# Reading a minibinder's interface with an archaeal acetyltransferase

The starting design is a 64-residue minibinder that rests its first and third helices against a ribosomal-protein-alanine N-acetyltransferase from unclassified Candidatus Bathyarchaeota.

Target: MLKLVVREFSLSDLDRILEIERKSFRNPWSIRLFKFFSKNSPRGFLVAEVDGKVVGYVIAALEVKLDFRSLSIVKYGHILNLAVDEKYRRQGVASTLLQHILRNLRESGASKVYLEVRVSNLAAINLYSKFNFKVKRVLRAYYPDNEDAYLMSKDL

Starting binder: MSFIGMLDMAVTNPKVTDLVEKLMKEEYPDFKGIDELTLEHFYSLLAKHPKELKAKFKKEKAAQ

Backbone model:
């Protein structure tokens, strides 16, 4: 069996992540955006390796909010990107990345986690549903091509 | 307009960067520039200036 390891991103991963990103998405992130999150959310930027090769990644951030009713700080996790090299799909990579990022968000004090997903991305929707994310809203014309997004969330 | 699309413009498009820096300096006069921008800053700007920022994002997207 191939050994699957999840760890934090390092700059040496960048070229490989850009390769996966460009093959995975019609509107890939810029290199500056990956660097922004490596600086601003290092514990939220995880990579998956199989036998020492980076094959997937997840990026999440903490959003800190003031809850006016309780006058307390509330933290929400925001999953912003999740991708797996097509050659390594159906091997538990995305699920393992999700398990790790959800644990990190919970340990950072997030009470809820949310994400946006293309309404046409049935594979991702099914994955998130297996992790008990629920559709909460439709965000109309959310993506550059005017495709709607589902806003999905779960309690942590 | 997606959150990621707006953030990407803020760090890559000079005209959007200029607006973000202007708004940041109004709240924090010592703000040095976009390299100091944090995620908390960006969430806060979107909460405080949603119409101005969204109008700028739409204008710059249409110009590309």
């Amino acid at each position: 069996m191939l050994k699957l390891v999840v760890r934090e991103f390092s700059l040496s991963d960048l070229d490989r992540i850009l390769e996966i990103e460009r093959k995975s998405f019609r509107n890939p992130w810029s290199i500056r955006l990956f660097k922004f999150f490596s600086k601003n959310s290092p514990r939220g930027f995880l990579v998956a390796e199989v036998d020492g090769k980076v094959v997937g990644y997840v990026i999440a951030a903490l959003e800190v909010k003031l809850d006016f009713r309780s006058l307390s700080i509330v933290k929400y996790g925001h999953i912003l990107n999740l991708a797996v090299d097509e050659k390594y799909r159906r091997q538990g990579v995305a699920s393992t990345l999700l398990q790790h990022i959800l644990r990190n968000l919970r340990e950072s004090g997030a009470s809820k986690v949310y994400l946006e997903v293309r309404v046409s991305n049935l594979a991702a929707i099914n994955l998130y549903s297996k992790f008990n994310f629920k559709v909460k809203r439709v965000l109309r014309a959310y993506y550059p091509d005017n495709e709607d997004a589902y806003l999905m969330s779960k309690d942590l | 307009m997606s959150f990621i699309g707006m953030l990407d413009m803020a760090v890559t498009n000079p005209k959007v960067t200029d607006l973000v820096e202007k708004l940041m300096k109004e709240e924090y006069p010592d703000f040095k520039g976009i390299d100091e921008l944090t995620l908390e800053h960006f969430y806060s700007l979107l909460a405080k200036h949603p119409k101005e920022l969204k109008a700028k994002f739409k204008k710059e997207k249409a110009a590309q």

The binder's first helix lies along target W29, R32, L33, F36 and F37, with its N-terminal end beside H78, L80 and Y142. Its third helix meets F36, F37, E63 and H78. All structures and binding outcomes here are predictions, untested by experiment. Each trial is compared with the parent sequence, the best design so far.

## Trial 1

What follows from M to I at position 1, where the binder's tip grazes target A141 and Y142?

The predicted effect is neutral. Isoleucine brushes the same residues just as lightly, and the parent sequence stays.

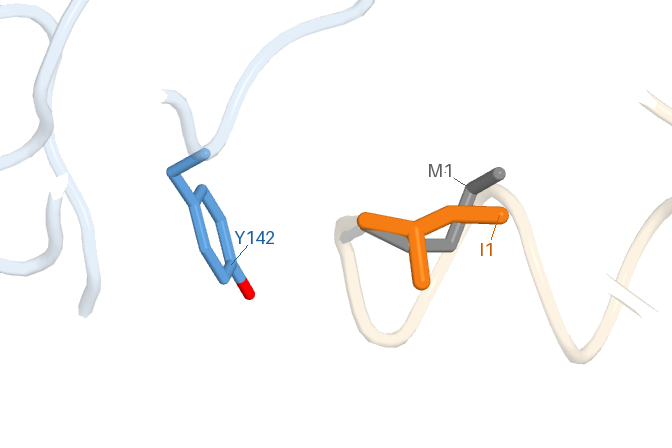
M to I at position 1 near target Y142, with the old side chain gray, the new one orange and target residues blue. These views use one predicted model apiece and draw its polar contacts as dashes; a bond that most other predictions lack is treated as absent in the text.

## Trial 2

Binder I4, in the first helix, nestles against target W29, L33, F37 and L80. How does I to L at position 4 fare?

It is expected to hurt and is dropped. Leucine keeps the other contacts but loses L33, perhaps because its branch sits farther from the backbone.

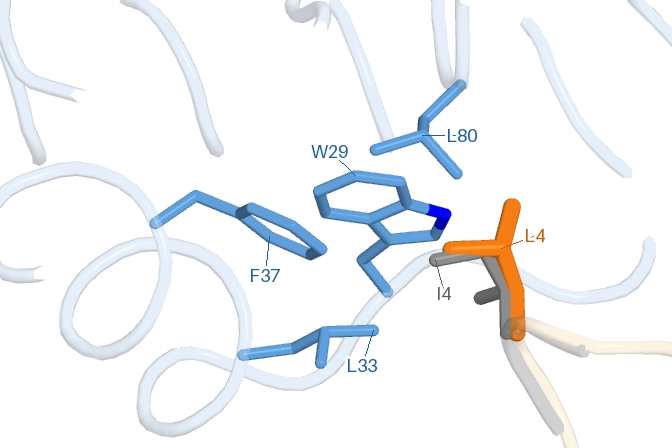
I to L at position 4, with target W29, L33, F37 and L80.

## Trial 3

Binder S2, in the opening loop, touches target Y142 and shares a backbone hydrogen bond with it. What does S to M at position 2 do?

The change is computed to be favorable and enters the parent sequence. The backbone bond goes, but methionine still lies against Y142, and binder D8 gains a hydrogen bond to the target S30 backbone. A larger nonpolar surface beside the ring may contribute.

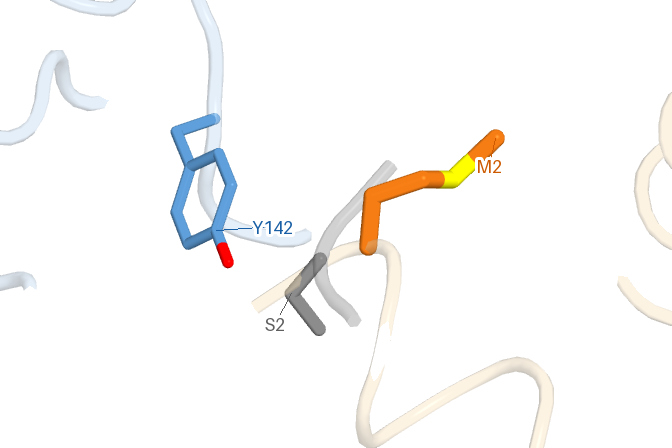
S to M at position 2, with target Y142.

## Trial 4

From the first helix, binder D8 touches target L33 and hydrogen-bonds to the side chain and backbone of S30. What about D to E at position 8?

The predicted effect is negative, so D stays. Glutamate keeps these interactions and presses against S30, but binder V11 stops leaning on target R32. The extra length may nudge the helix aside.

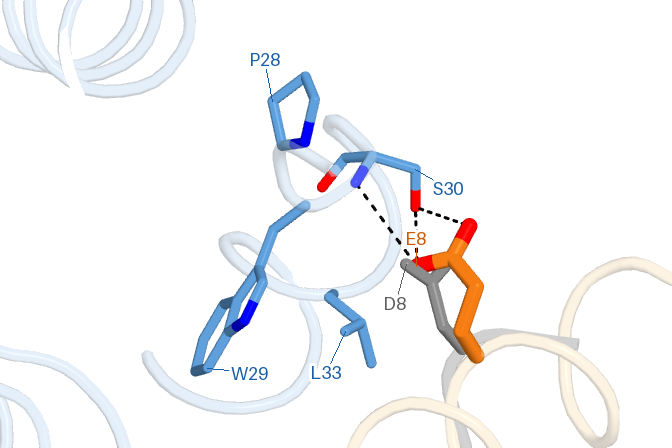
D to E at position 8, with target P28, W29, S30 and L33.

## Trial 5

Binder I4 now touches target W29, L33 and F37, loop residue E36 has no lasting contact, and Y43 in the third helix meets target E63. What comes of combining I to L at position 4, E to F at position 36 and Y to R at position 43?

The set is predicted to be tolerated, without gain, and is not kept. L4 trades L33 for L80, F36 finds no partner, and R43 stays against E63 while hydrogen-bonding to the target L62 backbone. Arginine's charge could offset a cost from leucine, but the effects cannot be separated.

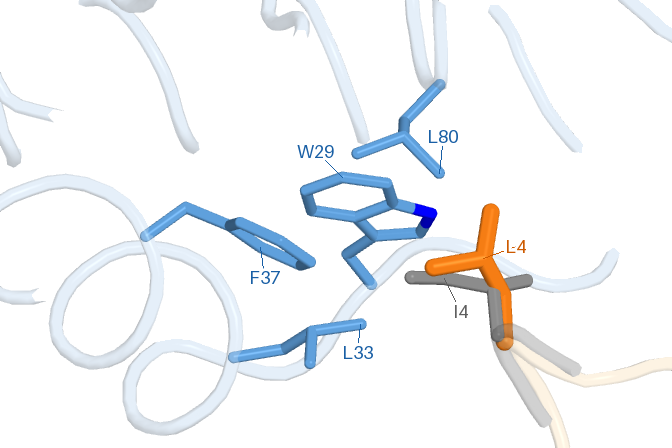
I to L at position 4, with target W29, L33, F37 and L80.

## Trial 6

Binder L37, in the loop before the third helix, leans on target F36. How does L to N at position 37 turn out?

It is predicted to be very damaging and is discarded. Asparagine makes no lasting contact. Binder I34 and E36 pick up contacts, while D8, V11 and D35 lose some, suggesting that leucine holds the loop in position.

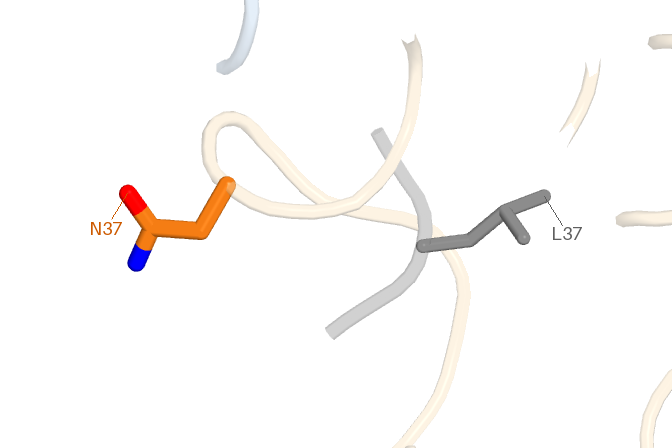
L to N at position 37, with the old binder overlaid on the new pose and no target residue near enough to draw.

## Trial 7

Binder L7, in the first helix, sits among target L33, F36 and F37. What is the effect of L to E at position 7?

It is expected to hurt severely, and L stays. The binder can no longer be placed reliably, probably because burying a charge in this oily patch is costly.

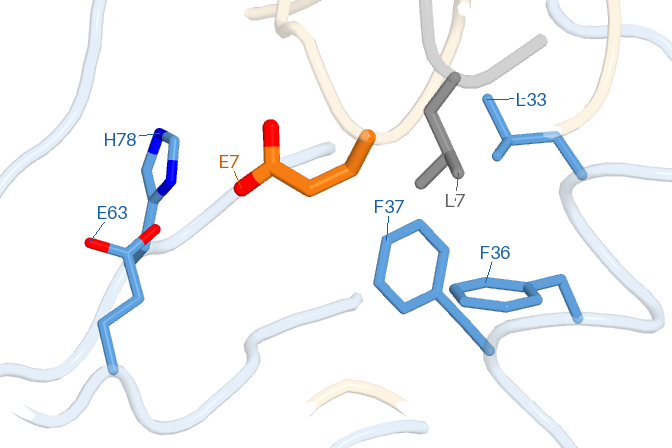
L to E at position 7, with target L33, F36, F37, E63 and H78.

## Trial 8

Binder M1 skims target Y142, E36 has no regular partner, and Y43 rests on target E63. What happens with M to K at position 1, E to L at position 36 and Y to H at position 43?

The combination is computed to be unfavorable and is set aside. K1 settles against Y142, L36 remains unengaged, and H43 only grazes E63. Binder F3 loses target L80, and I4 loses L33. The smaller ring at 43 may matter, though no change is isolated.

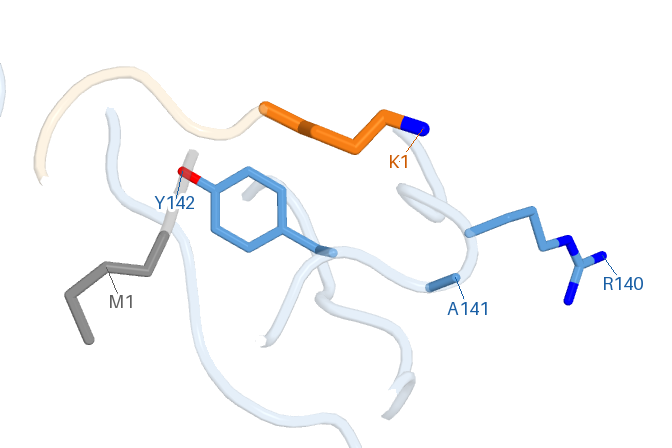
M to K at position 1, with target R140, A141 and Y142 and the old binder overlaid on the new pose.

## Trial 9

Binder V11, in the first helix, touches target R32 and hydrogen-bonds to it through the binder backbone. Where does V to L at position 11 lead?

It is predicted to be advantageous and joins the parent sequence. Leucine keeps R32 and also reaches L33 and F36, although binder L37 loses its hold on F36. The longer side chain probably covers more of the hydrophobic patch.

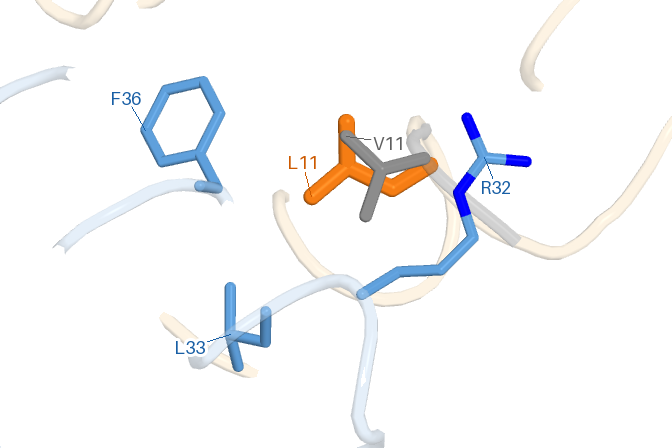
V to L at position 11, with target R32, L33 and F36.

## Trial 10

Binder M2 now touches target Y142, Y143 and P144, I4 meets W29, L33 and F37, and L39 in the third helix meets F36 and F37. What results from M to S at position 2, I to P at position 4 and L to V at position 39?

The predicted effect is positive, and all three are carried forward. S2 regains its backbone bond with Y142, P4 touches only W29, and V39 adds A61. Binder F3 reaches target H78, and E40 touches V64 and hydrogen-bonds to its backbone, while D8 and L11 shed some interactions. Smaller side chains may let the binder reseat, but none earns the credit alone.

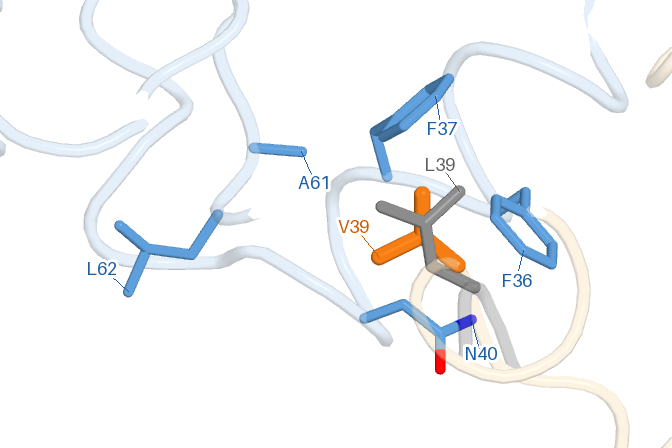
L to V at position 39, with target F36, F37, N40, A61 and L62.

## Trial 11

Binder E27, in the second helix, has no lasting target contact. How does E to A at position 27 compare?

The change is computed to be neutral and is not adopted. Alanine likewise stays clear of the target.

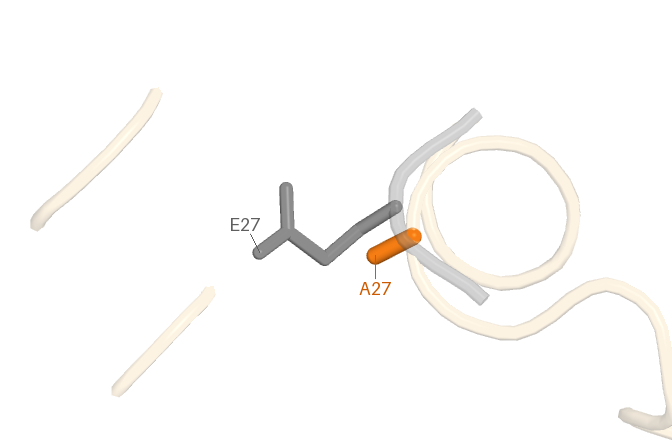
E to A at position 27, with no target residue near enough to draw.

## Trial 12

Binder L37 now only brushes target F36 and N40. What does L to N at position 37 do in this setting?

The predicted effect is strongly negative, so L stays. Asparagine grazes only N40, binder V39 loses target A61, and E40 loses its hydrogen bond to V64. So large a cost from such light contact suggests that leucine supports the binder's own shape.

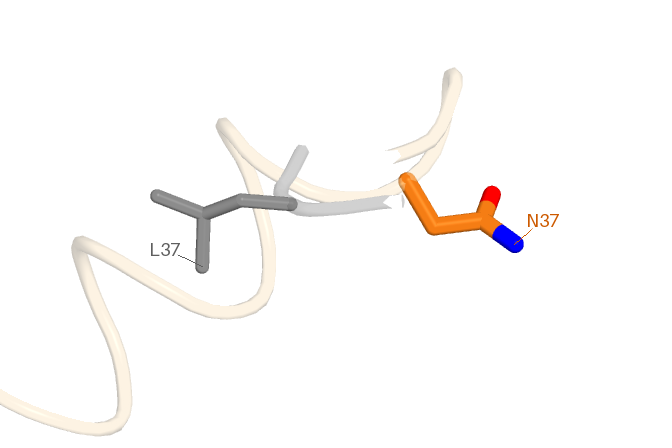
L to N at position 37, with the old binder overlaid on the new pose and no target residue close enough to show.

## Trial 13

Binder D18, in the second helix, makes no regular contact with the target. What comes of D to A at position 18?

It is predicted to be tolerated, leaving the parent sequence in place. Alanine finds no partner either, so this charge seems dispensable.

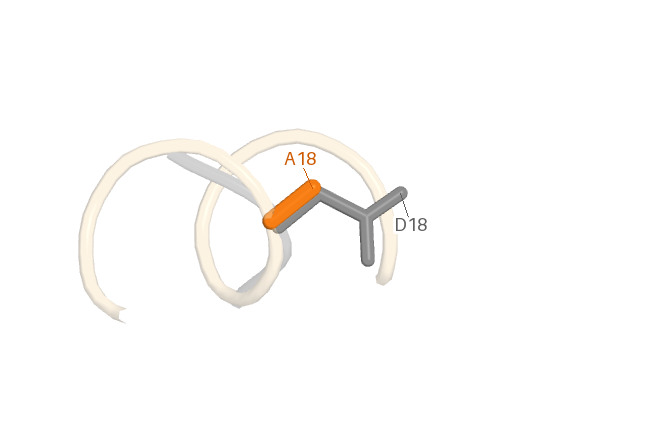
D to A at position 18, with no target residue in drawing range.

## Trial 14

Binder H41, in the third helix, has no consistent target partner. How does H to Q at position 41 fare?

It is expected neither to help nor to hurt, and H stays. Glutamine is also unengaged, and binder E40 loses its hydrogen bond to target V64 at no evident cost.

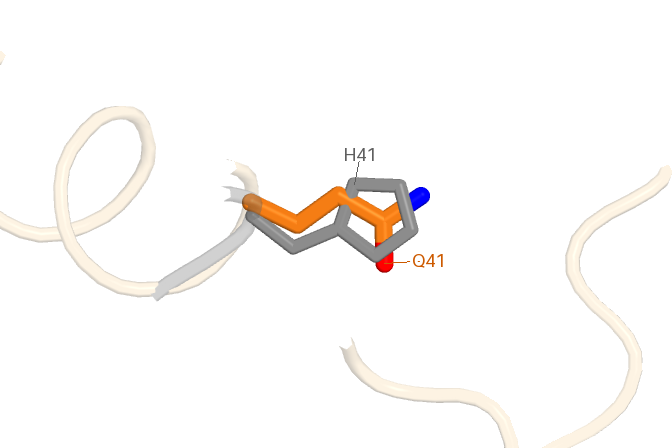
H to Q at position 41, with no target residue close enough to show.

## Trial 15

Binder K25, in the second helix, makes no lasting target contact. What follows from K to R at position 25?

The predicted effect is neutral, and the change is not kept. Arginine preserves the charge and finds no partner.

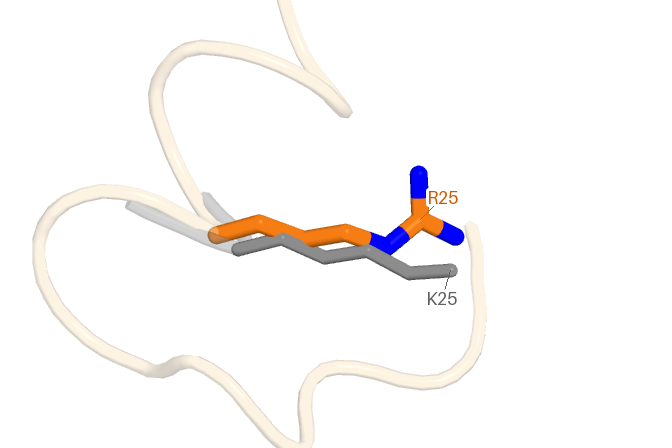
K to R at position 25, with no target residue near enough to draw.

## Trial 16

Binder V39 touches target F36, F37 and A61, while K25 and H41 remain unengaged. What happens with K to R at position 25, V to L at position 39 and H to Q at position 41?

The set is computed to be unfavorable and is dropped. L39 keeps valine's partners, and R25 and Q41 have none. Binder P4 and D8 gain contacts, but E40 loses target V64 and Y43 loses its snug fit with H78. Since the other changes were neutral alone, the likeliest cause is leucine's bulk displacing the third helix.

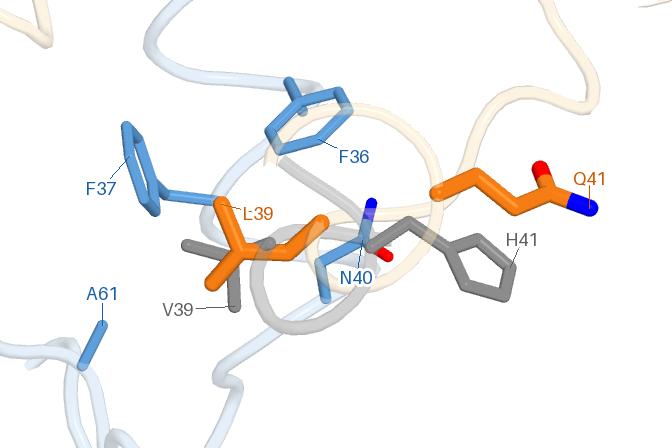
V to L at position 39 and H to Q at position 41, with target F36, F37, N40 and A61.

## The best design and what the target wants

The best design comes from trial 10, with a confidently modelled interface predicted to be far better than the start. Its net changes are I to P at position 4, V to L at position 11 and L to V at position 39.

Final binder: MSFPGMLDMALTNPKVTDLVEKLMKEEYPDFKGIDELTVEHFYSLLAKHPKELKAKFKKEKAAQ

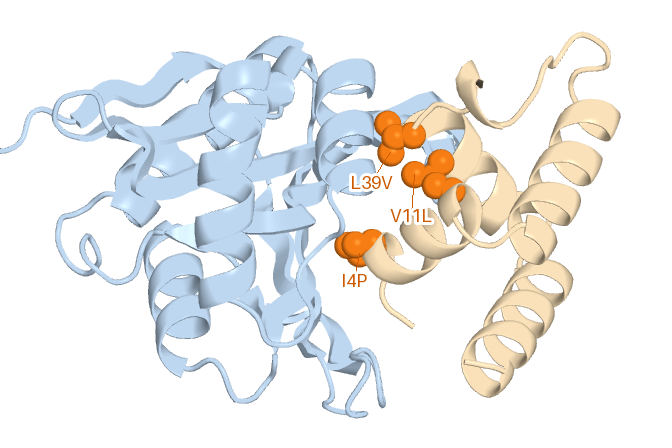
The final complex, with the target pale blue, the binder pale orange and side chains that differ from the start as orange spheres.

The predictions favor hydrophobic cover for target L33, F36 and F37: leucine at binder positions 7 and 11, and probably compact valine at 39. They also favor leucine at 37, apparently as structural support, and aspartate at 8 beside target S30.

Binder F3 and Y43 supply aromatic contacts around target H78, while S2 and F3 make backbone hydrogen bonds to Y142. P4 meets target W29, though proline is tested only alongside other changes.

The predictions argue against glutamate at binder positions 7 and 8, asparagine at 37 and a lone swap to leucine at 4. The single changes tried at 1, 18, 25, 27 and 41 make little computed difference.